Designing a minibinder for a PilZ domain-containing protein from Aeromonadales

Target sequence: MADPYFSVEYSAQVNLIPLGDDETVPEVSHLEADIPAPFRLISEVTRIDTHQARLLRNLDEHASDLVEIINQQSRKIDLVLSFVLAGQDDPDCRYRTLTLGGGGFQFESRHAMTDGQRVRIKLFLPEHSVAVYGYGEVHAEPETGHYRCDFTAIREQDRDALIRASLQQQARQLKARAEQRAQQNDKPAS

Starting binder sequence: NRERERKKEKRRENLRELASLVKQIYEAIKKYADDDGDDGDDYLQNALFIIKMTIYMIEDYLQ

Computed backbone of the complex, before any changes:
């Protein structure tokens, strides 16, 4: 089945917690109640912070003290969210992604994982203030020796956030490659 | 004068919306702290204090 979502090279920390045979994946309509409070908190705060940033750009220079205080507030909130989310990370289930997109991600595992393994997912993108809690299914990729995890239950707002983060990452990578080529071609005159 | 007064009212509208957003952040963190929090979580309480001070600052600008 064709994957309608693009993927980008992106190294992110993810927890993949295997589901037991007696566990079921919730329907997306019921997923919100299943999501731990820290993940719901960061989603709400990030949405609000984005809107706040737009308003700050529209304030004139007469409110510069207020802009500074709100920027300081945002930095403190980021620290609190990082602290709260650090408690969600499970080192026994920790992996790193190789690619990431709206449909899922590729990852490496030192230990063999069963093809079709259902997992609970905790995905952390701190550079984009994104944390995603959802469900997926792991598939082995024999040609590369890697695995792919496809989302099977994810909030649409979280999918949208992953797509935005992936596009921003792609733009950074293209810019960095262009700058590196310019530096390699810019020989000193000597 | 009319252009100046329109800019002032737009600025006040932006500040009111900003105050509403900051209050929403306060309520979200407060709810998290109340529902899942520990009395000894100084980071959450410090954040709530700072956010409340930010709300006061915005309201002072609205006067």
């Amino acid at each position: 089945m064709a994957d309608p979502y693009f993927s980008v090279e992106y190294s992110a920390q993810v927890n993949l917690i295997p589901l037991g045979d007696d566990e079921t994946v919730p329907e997306v309509s019921h997923l919100e109640a299943d999501i731990p409070a820290p993940f719901r908190l960061i989603s709400e705060v990030t949405r609000i912070d984005t809107h706040q940033a737009r308003l700050l750009r529209n304030l004139d220079e007469h409110a510069s003290d207020l802009v500074e205080i709100i920027n300081q507030q945002s930095r403190k909130i980021d620290l609190v969210l990082s602290f709260v989310l650090a408690g969600q990370d499970d080192p026994d289930c920790r992996y790193r992604t190789l690619t990431l997109g709206g449909g899922g991600f590729q990852f490496e595992s030192r230990h063999a994982m069963t093809d079709g393994q259902r997992v609970r997912i905790k995905l952390f993108l701190p550079e984009h203030s994104v944390a995603v809690y959802g469900y997926g299914e792991v598939h082995a990729e024999p040609e590369t020796g890697h695995y792919r995890c496809d989302f099977t239950a994810i909030r649409e707002q979280d999918r949208d956030a992953l797509i935005r983060a992936s596009l921003q990452q792609q733009a950074r990578q293209l810019k960095a490659r262009a700058e590196q080529r310019a530096q390699q071609n810019d020989k000193p005159a000597s | 004068n009319r252009e100046r007064e329109r800019k002032k009212e737009k600025r006040r509208e932006n500040l009111r919306e900003l105050a509403s957003l900051v209050k929403q952040i306060y309520e979200a963190i407060k709810k998290y702290a109340d529902d899942d929090g520990d009395d000894g979580d100084d980071y959450l309480q410090n954040a709530l204090f700072i956010i409340k001070m930010t709300i006061y600052m915005i309201e002072d600008y609205l006067q």

All structures and binding outcomes here are predictions from computer models, not measurements.

Q: How does the binder mutant Asn14Ala + Thr54Phe compare with the starting design, our first baseline?

A: It ranks worse. It trims a polar side chain on the binder's first helix and adds a ring to the second. Neither design docks reliably, so contacts cannot say why.

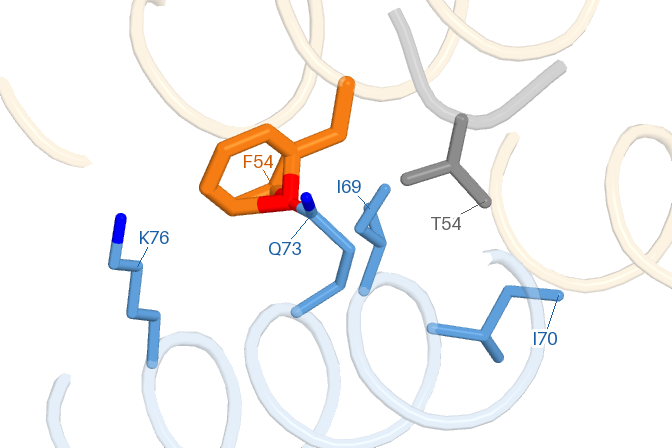
Thr54Phe with target Ile69, Ile70 and Gln73, showing the old side chain in gray, the new in orange and target residues in blue. Only one of the repeated predictions is pictured each time, with dashes for its possible hydrogen bonds; only those that persist from model to model count as bonds in the text.

Q: What about Leu15Arg + Glu17Arg + Ile25Gln?

A: This is a predicted loss. The first helix gives up two hydrophobic side chains and reverses a charge, and its placement stays uncertain.

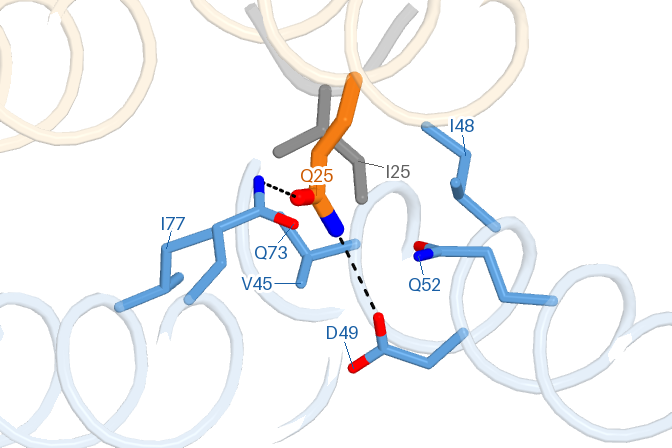
Ile25Gln with target Val45, Ile48 and Gln52.

Q: How does Val22Asp + Tyr32Gln + Met57His fare?

A: It is expected to hurt. Polar groups replace largely hydrophobic ones on both helices, with no dependable complex to interpret.

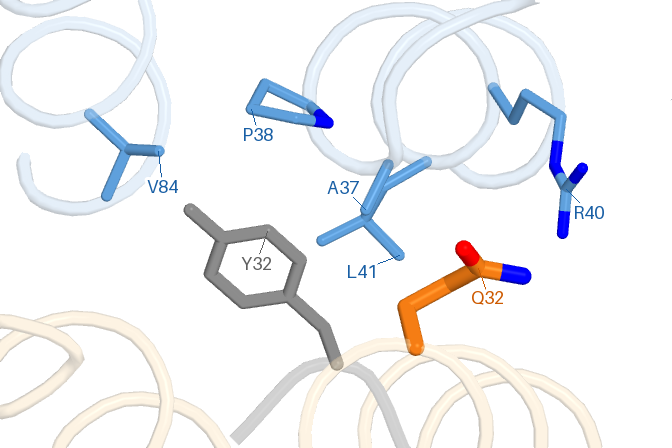
Tyr32Gln with target Ala37, Pro38, Leu41 and Val84.

Q: What does Leu15Met + Tyr32Ile do?

A: The mutant ranks worse. Both first-helix positions stay hydrophobic while changing shape, but the binding arrangement remains unresolved.

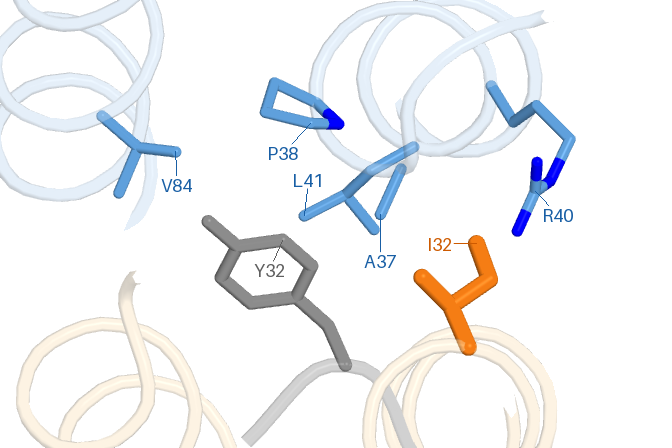
Tyr32Ile with target Pro38, Leu41 and Val84.

Q: And Ala28Pro + Ile58Glu?

A: Ranking is worse, again without a trustworthy placement. Proline may disturb the first helix, and glutamate adds charge to the second. The starting design remains the baseline.

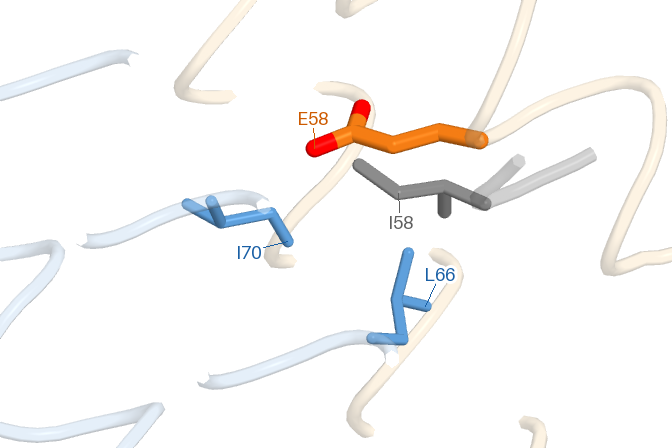
Ile58Glu with target Leu66 and Ile70.

Q: What happens with Val22Gln + Asn46Asp + Ile50Ser?

A: The predicted gain is large, and this mutant becomes the baseline. The binder now settles into a defined position, with its Gln22 hydrogen-bonding to target Gln52 and Gln73. On the second helix, Asp46 makes no lasting contact and Ser50 only grazes target Gln73 and Lys76. A neutral amide that both donates and accepts hydrogen bonds plausibly suits the target's glutamines, though no substitution here is tested alone.

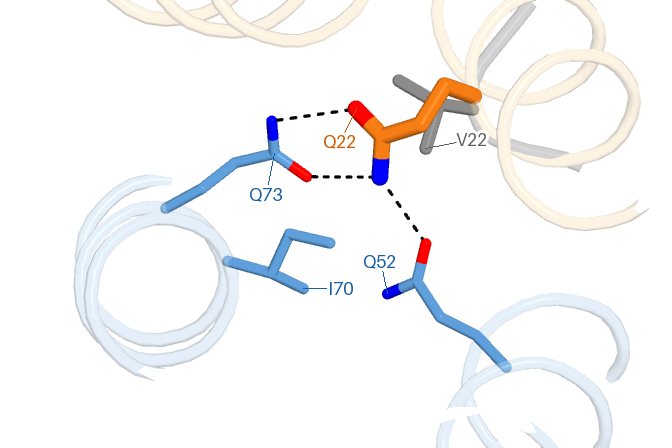
Val22Gln with target Gln52, Ile70 and Gln73.

Q: Where does Ala28Lys + Thr54Phe lead?

A: It ranks far worse, and the docking becomes unreliable. In the baseline, binder Ala28 lightly brushes target Leu41 and Glu44, while Thr54 rests against target Ile70 and hydrogen-bonds to Gln73. Either larger replacement could crowd the interface.

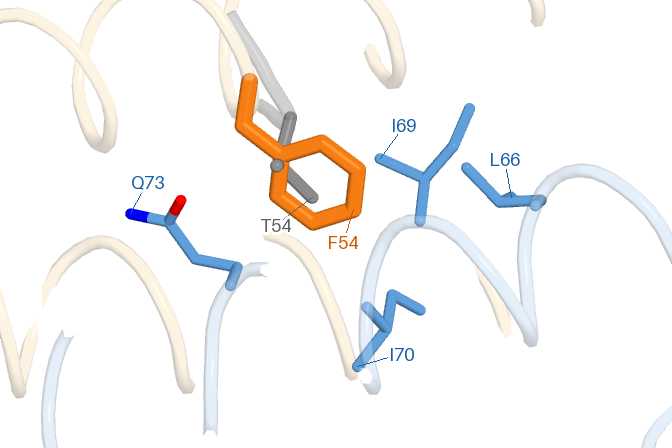
Thr54Phe with target Ile69, Ile70 and Gln73.

Q: What is the effect of Leu18Tyr + Gln22Met + Tyr32Arg?

A: The modelled interaction gets much weaker, with no clear placement left. Binder Leu18 normally nestles among target Gln52, Leu55, Leu56, Leu66 and Ile70, and Tyr32 covers target Ala37, Pro38, Leu41 and Val84. Extra bulk at the first site, charge at the second and the loss of Gln22's hydrogen bonds could each contribute.

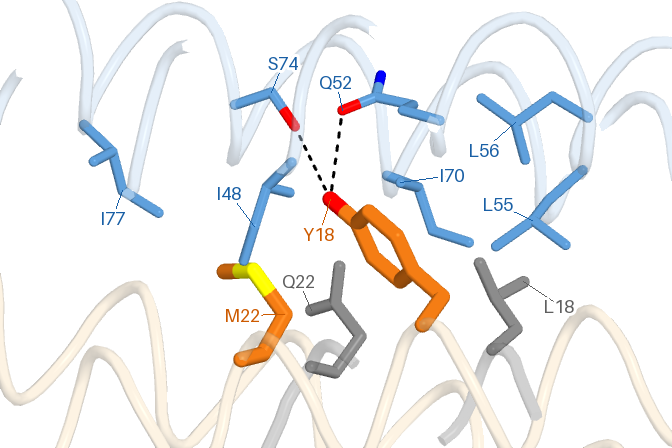
Leu18Tyr + Gln22Met with target Gln52, Leu55, Leu56 and Ile70.

Q: How does Leu18Ile compare?

A: It ranks better and is carried forward. Ile18 keeps target Gln52, Leu55 and Leu56 but lets go of Leu66 and Ile70. Binder Arg11 and Leu15 now reach target Leu59, and Arg11 also meets His62. Meanwhile, binder Thr54 leaves target Ile70 and binder Met57 leaves target Leu66. Branching nearer the backbone may seat the first helix better against the target's loop.

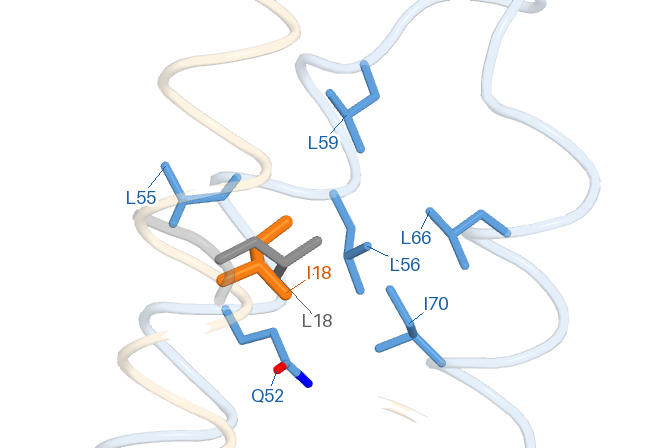
Leu18Ile with target Gln52, Leu55, Leu56 and Leu59.

Q: What follows from Asn14Leu + Leu15Tyr + Ile18His?

A: A large predicted loss follows, and the binder's position becomes uncertain. In the baseline, Asn14 skims target Leu55, Asn58 and Leu59, Leu15 lies against target Leu59 and Leu66, and Ile18 meets target Gln52, Leu55 and Leu56. The rings at 15 and 18 may fit poorly among these leucines, but their effects cannot be separated.

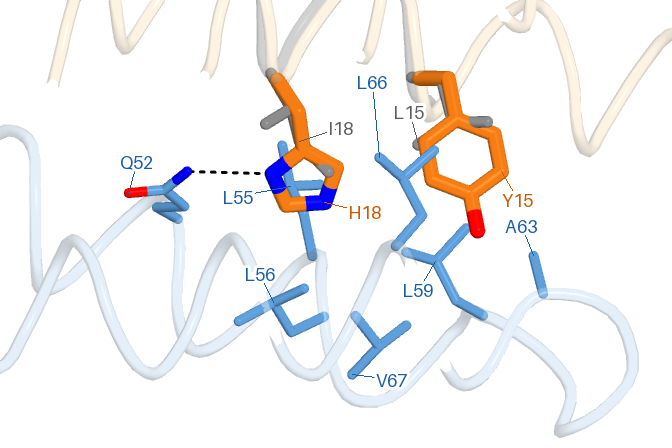
Ile18His + Leu15Tyr with target Leu55, Leu56, Leu59 and Leu66.

Q: What does Gln24Glu do?

A: The ranking is about the same, so the baseline stays. Binder Gln24 only brushes target Ile48, whereas Glu24 forms a salt bridge with target Arg47. If that pair is exposed, water may offset much of its benefit.

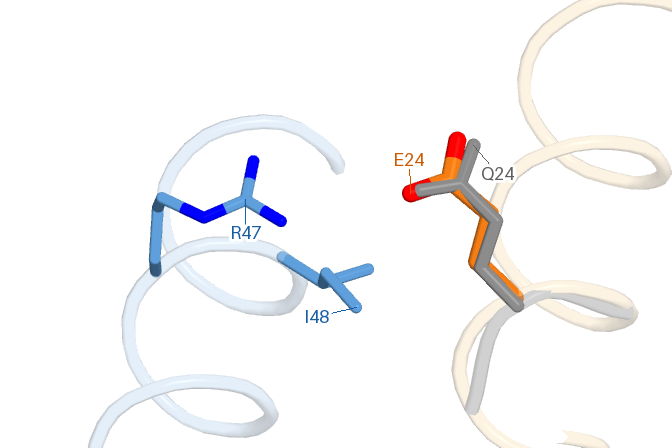
Gln24Glu with target Arg47 and Ile48.

Q: How about Tyr32Thr + Ala47Ile?

A: This is expected to hurt badly. Thr32 keeps target Ala37 and Leu41 but no longer reaches Pro38 or Val84. On the second helix, Ile47 retains alanine's contact with target Val80 and adds Lys76 and Ile77. Binder Ile29 gains target Leu41, while binder Ile25 loses target Val45. Threonine may leave its patch poorly covered, or isoleucine may wedge the helices apart.

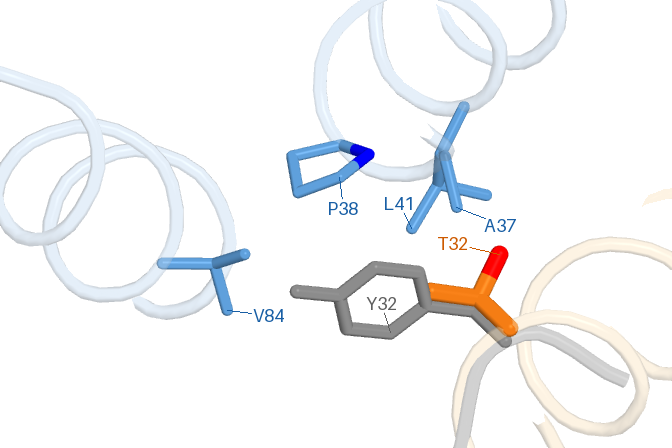
Tyr32Thr with target Ala37, Pro38, Leu41 and Val84.

Q: What happens with Leu15Tyr + Glu17Lys?

A: The modelled interaction gets weaker. Tyr15 keeps target Leu66 but trades Leu59 for Ala63. Lys17 still leans on target Leu55 but lacks glutamate's hydrogen bond to His51. Binder Arg11 slips off target Leu59, and binder Ile18 off target Gln52 and Leu56. New contacts from binder Asn14, Leu44 and Asp46, to target Leu59, Val80 and Lys76 respectively, apparently do not compensate.

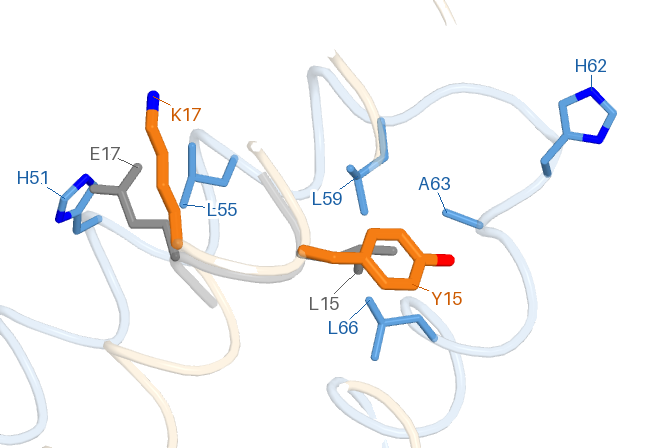
Leu15Tyr + Glu17Lys with target His51, Leu55, Leu59 and Leu66.

Q: How does Asn14Leu + Tyr32Phe fare?

A: It is a predicted gain and becomes the baseline. Leu14 sits firmly against target Leu55, Asn58 and Leu59, which asparagine only skimmed. Phe32 covers the same target Ala37, Pro38, Leu41 and Val84 as tyrosine, without the hydroxyl. Both changes plausibly suit these mostly nonpolar surfaces, though neither can take sole credit. Leu14 also appeared in an earlier losing mutant, which points suspicion at its partners there.

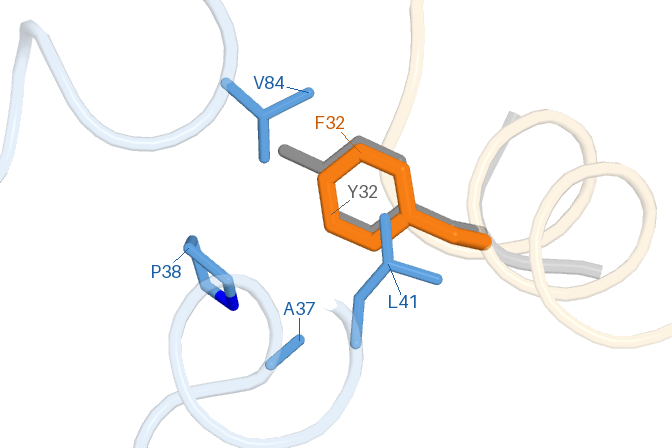
Tyr32Phe with target Ala37, Pro38, Leu41 and Val84.

Q: What is the effect of Ile18Glu?

A: It ranks worse. Glu18 hydrogen-bonds to target Gln52 and touches Ile70, but abandons Leu55 and Leu56. Binder Gln22 loses its own bond to target Gln52, and binder Ile25 loses target Val45. The new hydrogen bond seems a poor exchange for hydrophobic contact.

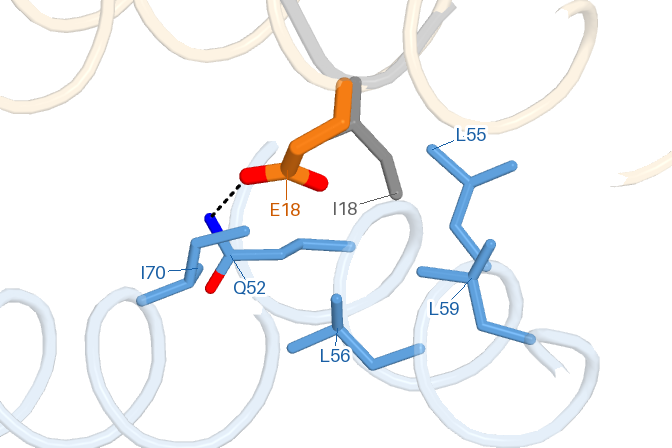
Ile18Glu with target Gln52, Leu55, Leu56 and Ile70.

Q: And Gln24Glu + Thr54Val?

A: Little change is predicted, and the baseline stands. This time Glu24 merely grazes target Ile48, as glutamine does. Val54, similar in size to threonine, swaps the hydrogen bond to target Gln73 for close contact with Ile70 and Gln73. Binder Ile18 gains target Leu59, while binder Glu17 loses its bond to target His51, and binder Ile29 and Ile58 leave target Ile77 and Ile70. These changes may roughly cancel.

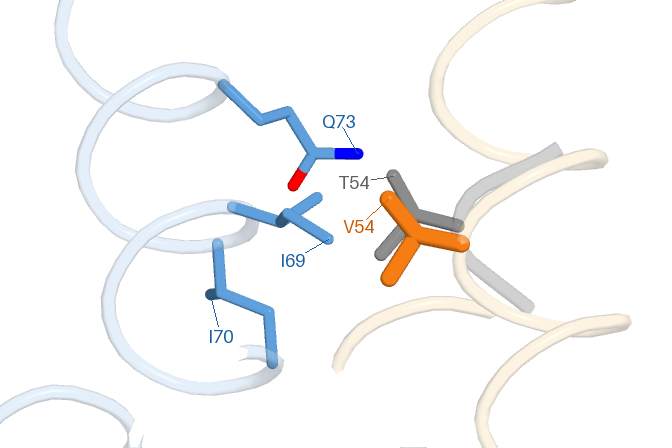
Thr54Val with target Ile69, Ile70 and Gln73.

Q: What does Lys7Leu + Leu21Trp do?

A: The modelled interaction gets far weaker. Binder position 7 hardly reaches target Asp60 either way. Trp21 keeps leucine's contacts with target Ile48 and His51 but loses Gln52. Binder Glu17 loses its hydrogen bond to target His51, binder Tyr61 loses its bond to the target His62 backbone, and binder Ile58 leaves target Ile70. The bulky tryptophan is the likelier cause, though it is not tested alone.

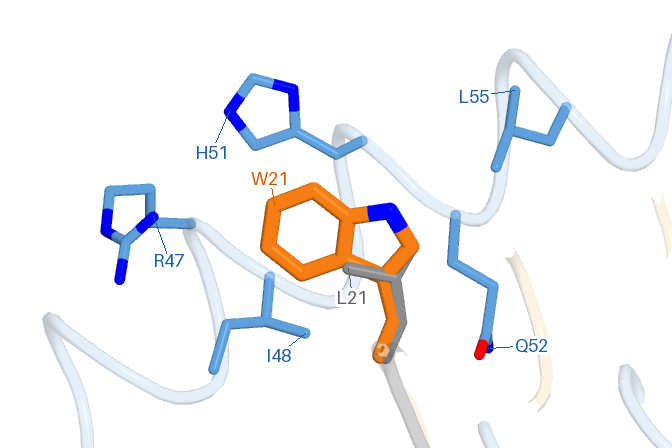
Leu21Trp with target Ile48, His51 and Gln52.

The best design overall carries Asn14Leu + Leu18Ile + Val22Gln + Tyr32Phe + Asn46Asp + Ile50Ser. It ranks far better than the start, and its interface is predicted with confidence.

Final binder sequence: NRERERKKEKRRELLREIASLQKQIYEAIKKFADDDGDDGDDYLQDALFSIKMTIYMIEDYLQ

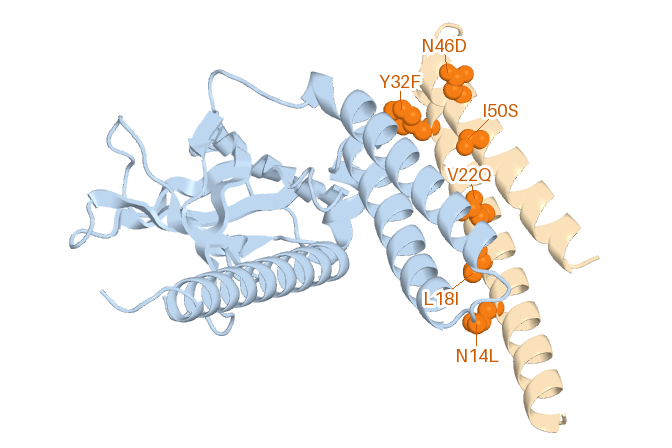
The whole final complex, with the target pale blue, the binder pale orange and side chains that differ from the start as orange spheres.

The predictions favor a mostly hydrophobic binder face with carefully sized side chains. On the first helix, aliphatic Leu14, Leu15 and Ile18 cover target Leu55, Leu56, Leu59 and Leu66, while Leu21, Ile25 and Ile29 meet target Val45, Ile48 and Ile77. An aromatic ring at binder position 32 spans target Ala37, Pro38, Leu41 and Val84. On the second helix, Tyr43, Ala47, Ile51, Met57 and Ile58 line the target's nonpolar residues from Leu66 to Phe83.

The favored polar contacts are specific: binder Gln22 to target Gln52 and Gln73, binder Glu17 to target His51, binder Arg11 to target Asp60, and binder Tyr61 to the target His62 backbone. Binder position 54 appears to accept either threonine or valine, and a negative charge at 24 brings no predicted benefit.

The clearest thing to avoid is glutamate at binder position 18. Mutants with rings at 15, 18, 21 or 54, larger residues at 28 or 47, or no aromatic ring at 32 also rank worse, although those warnings come from combined substitutions and are less certain.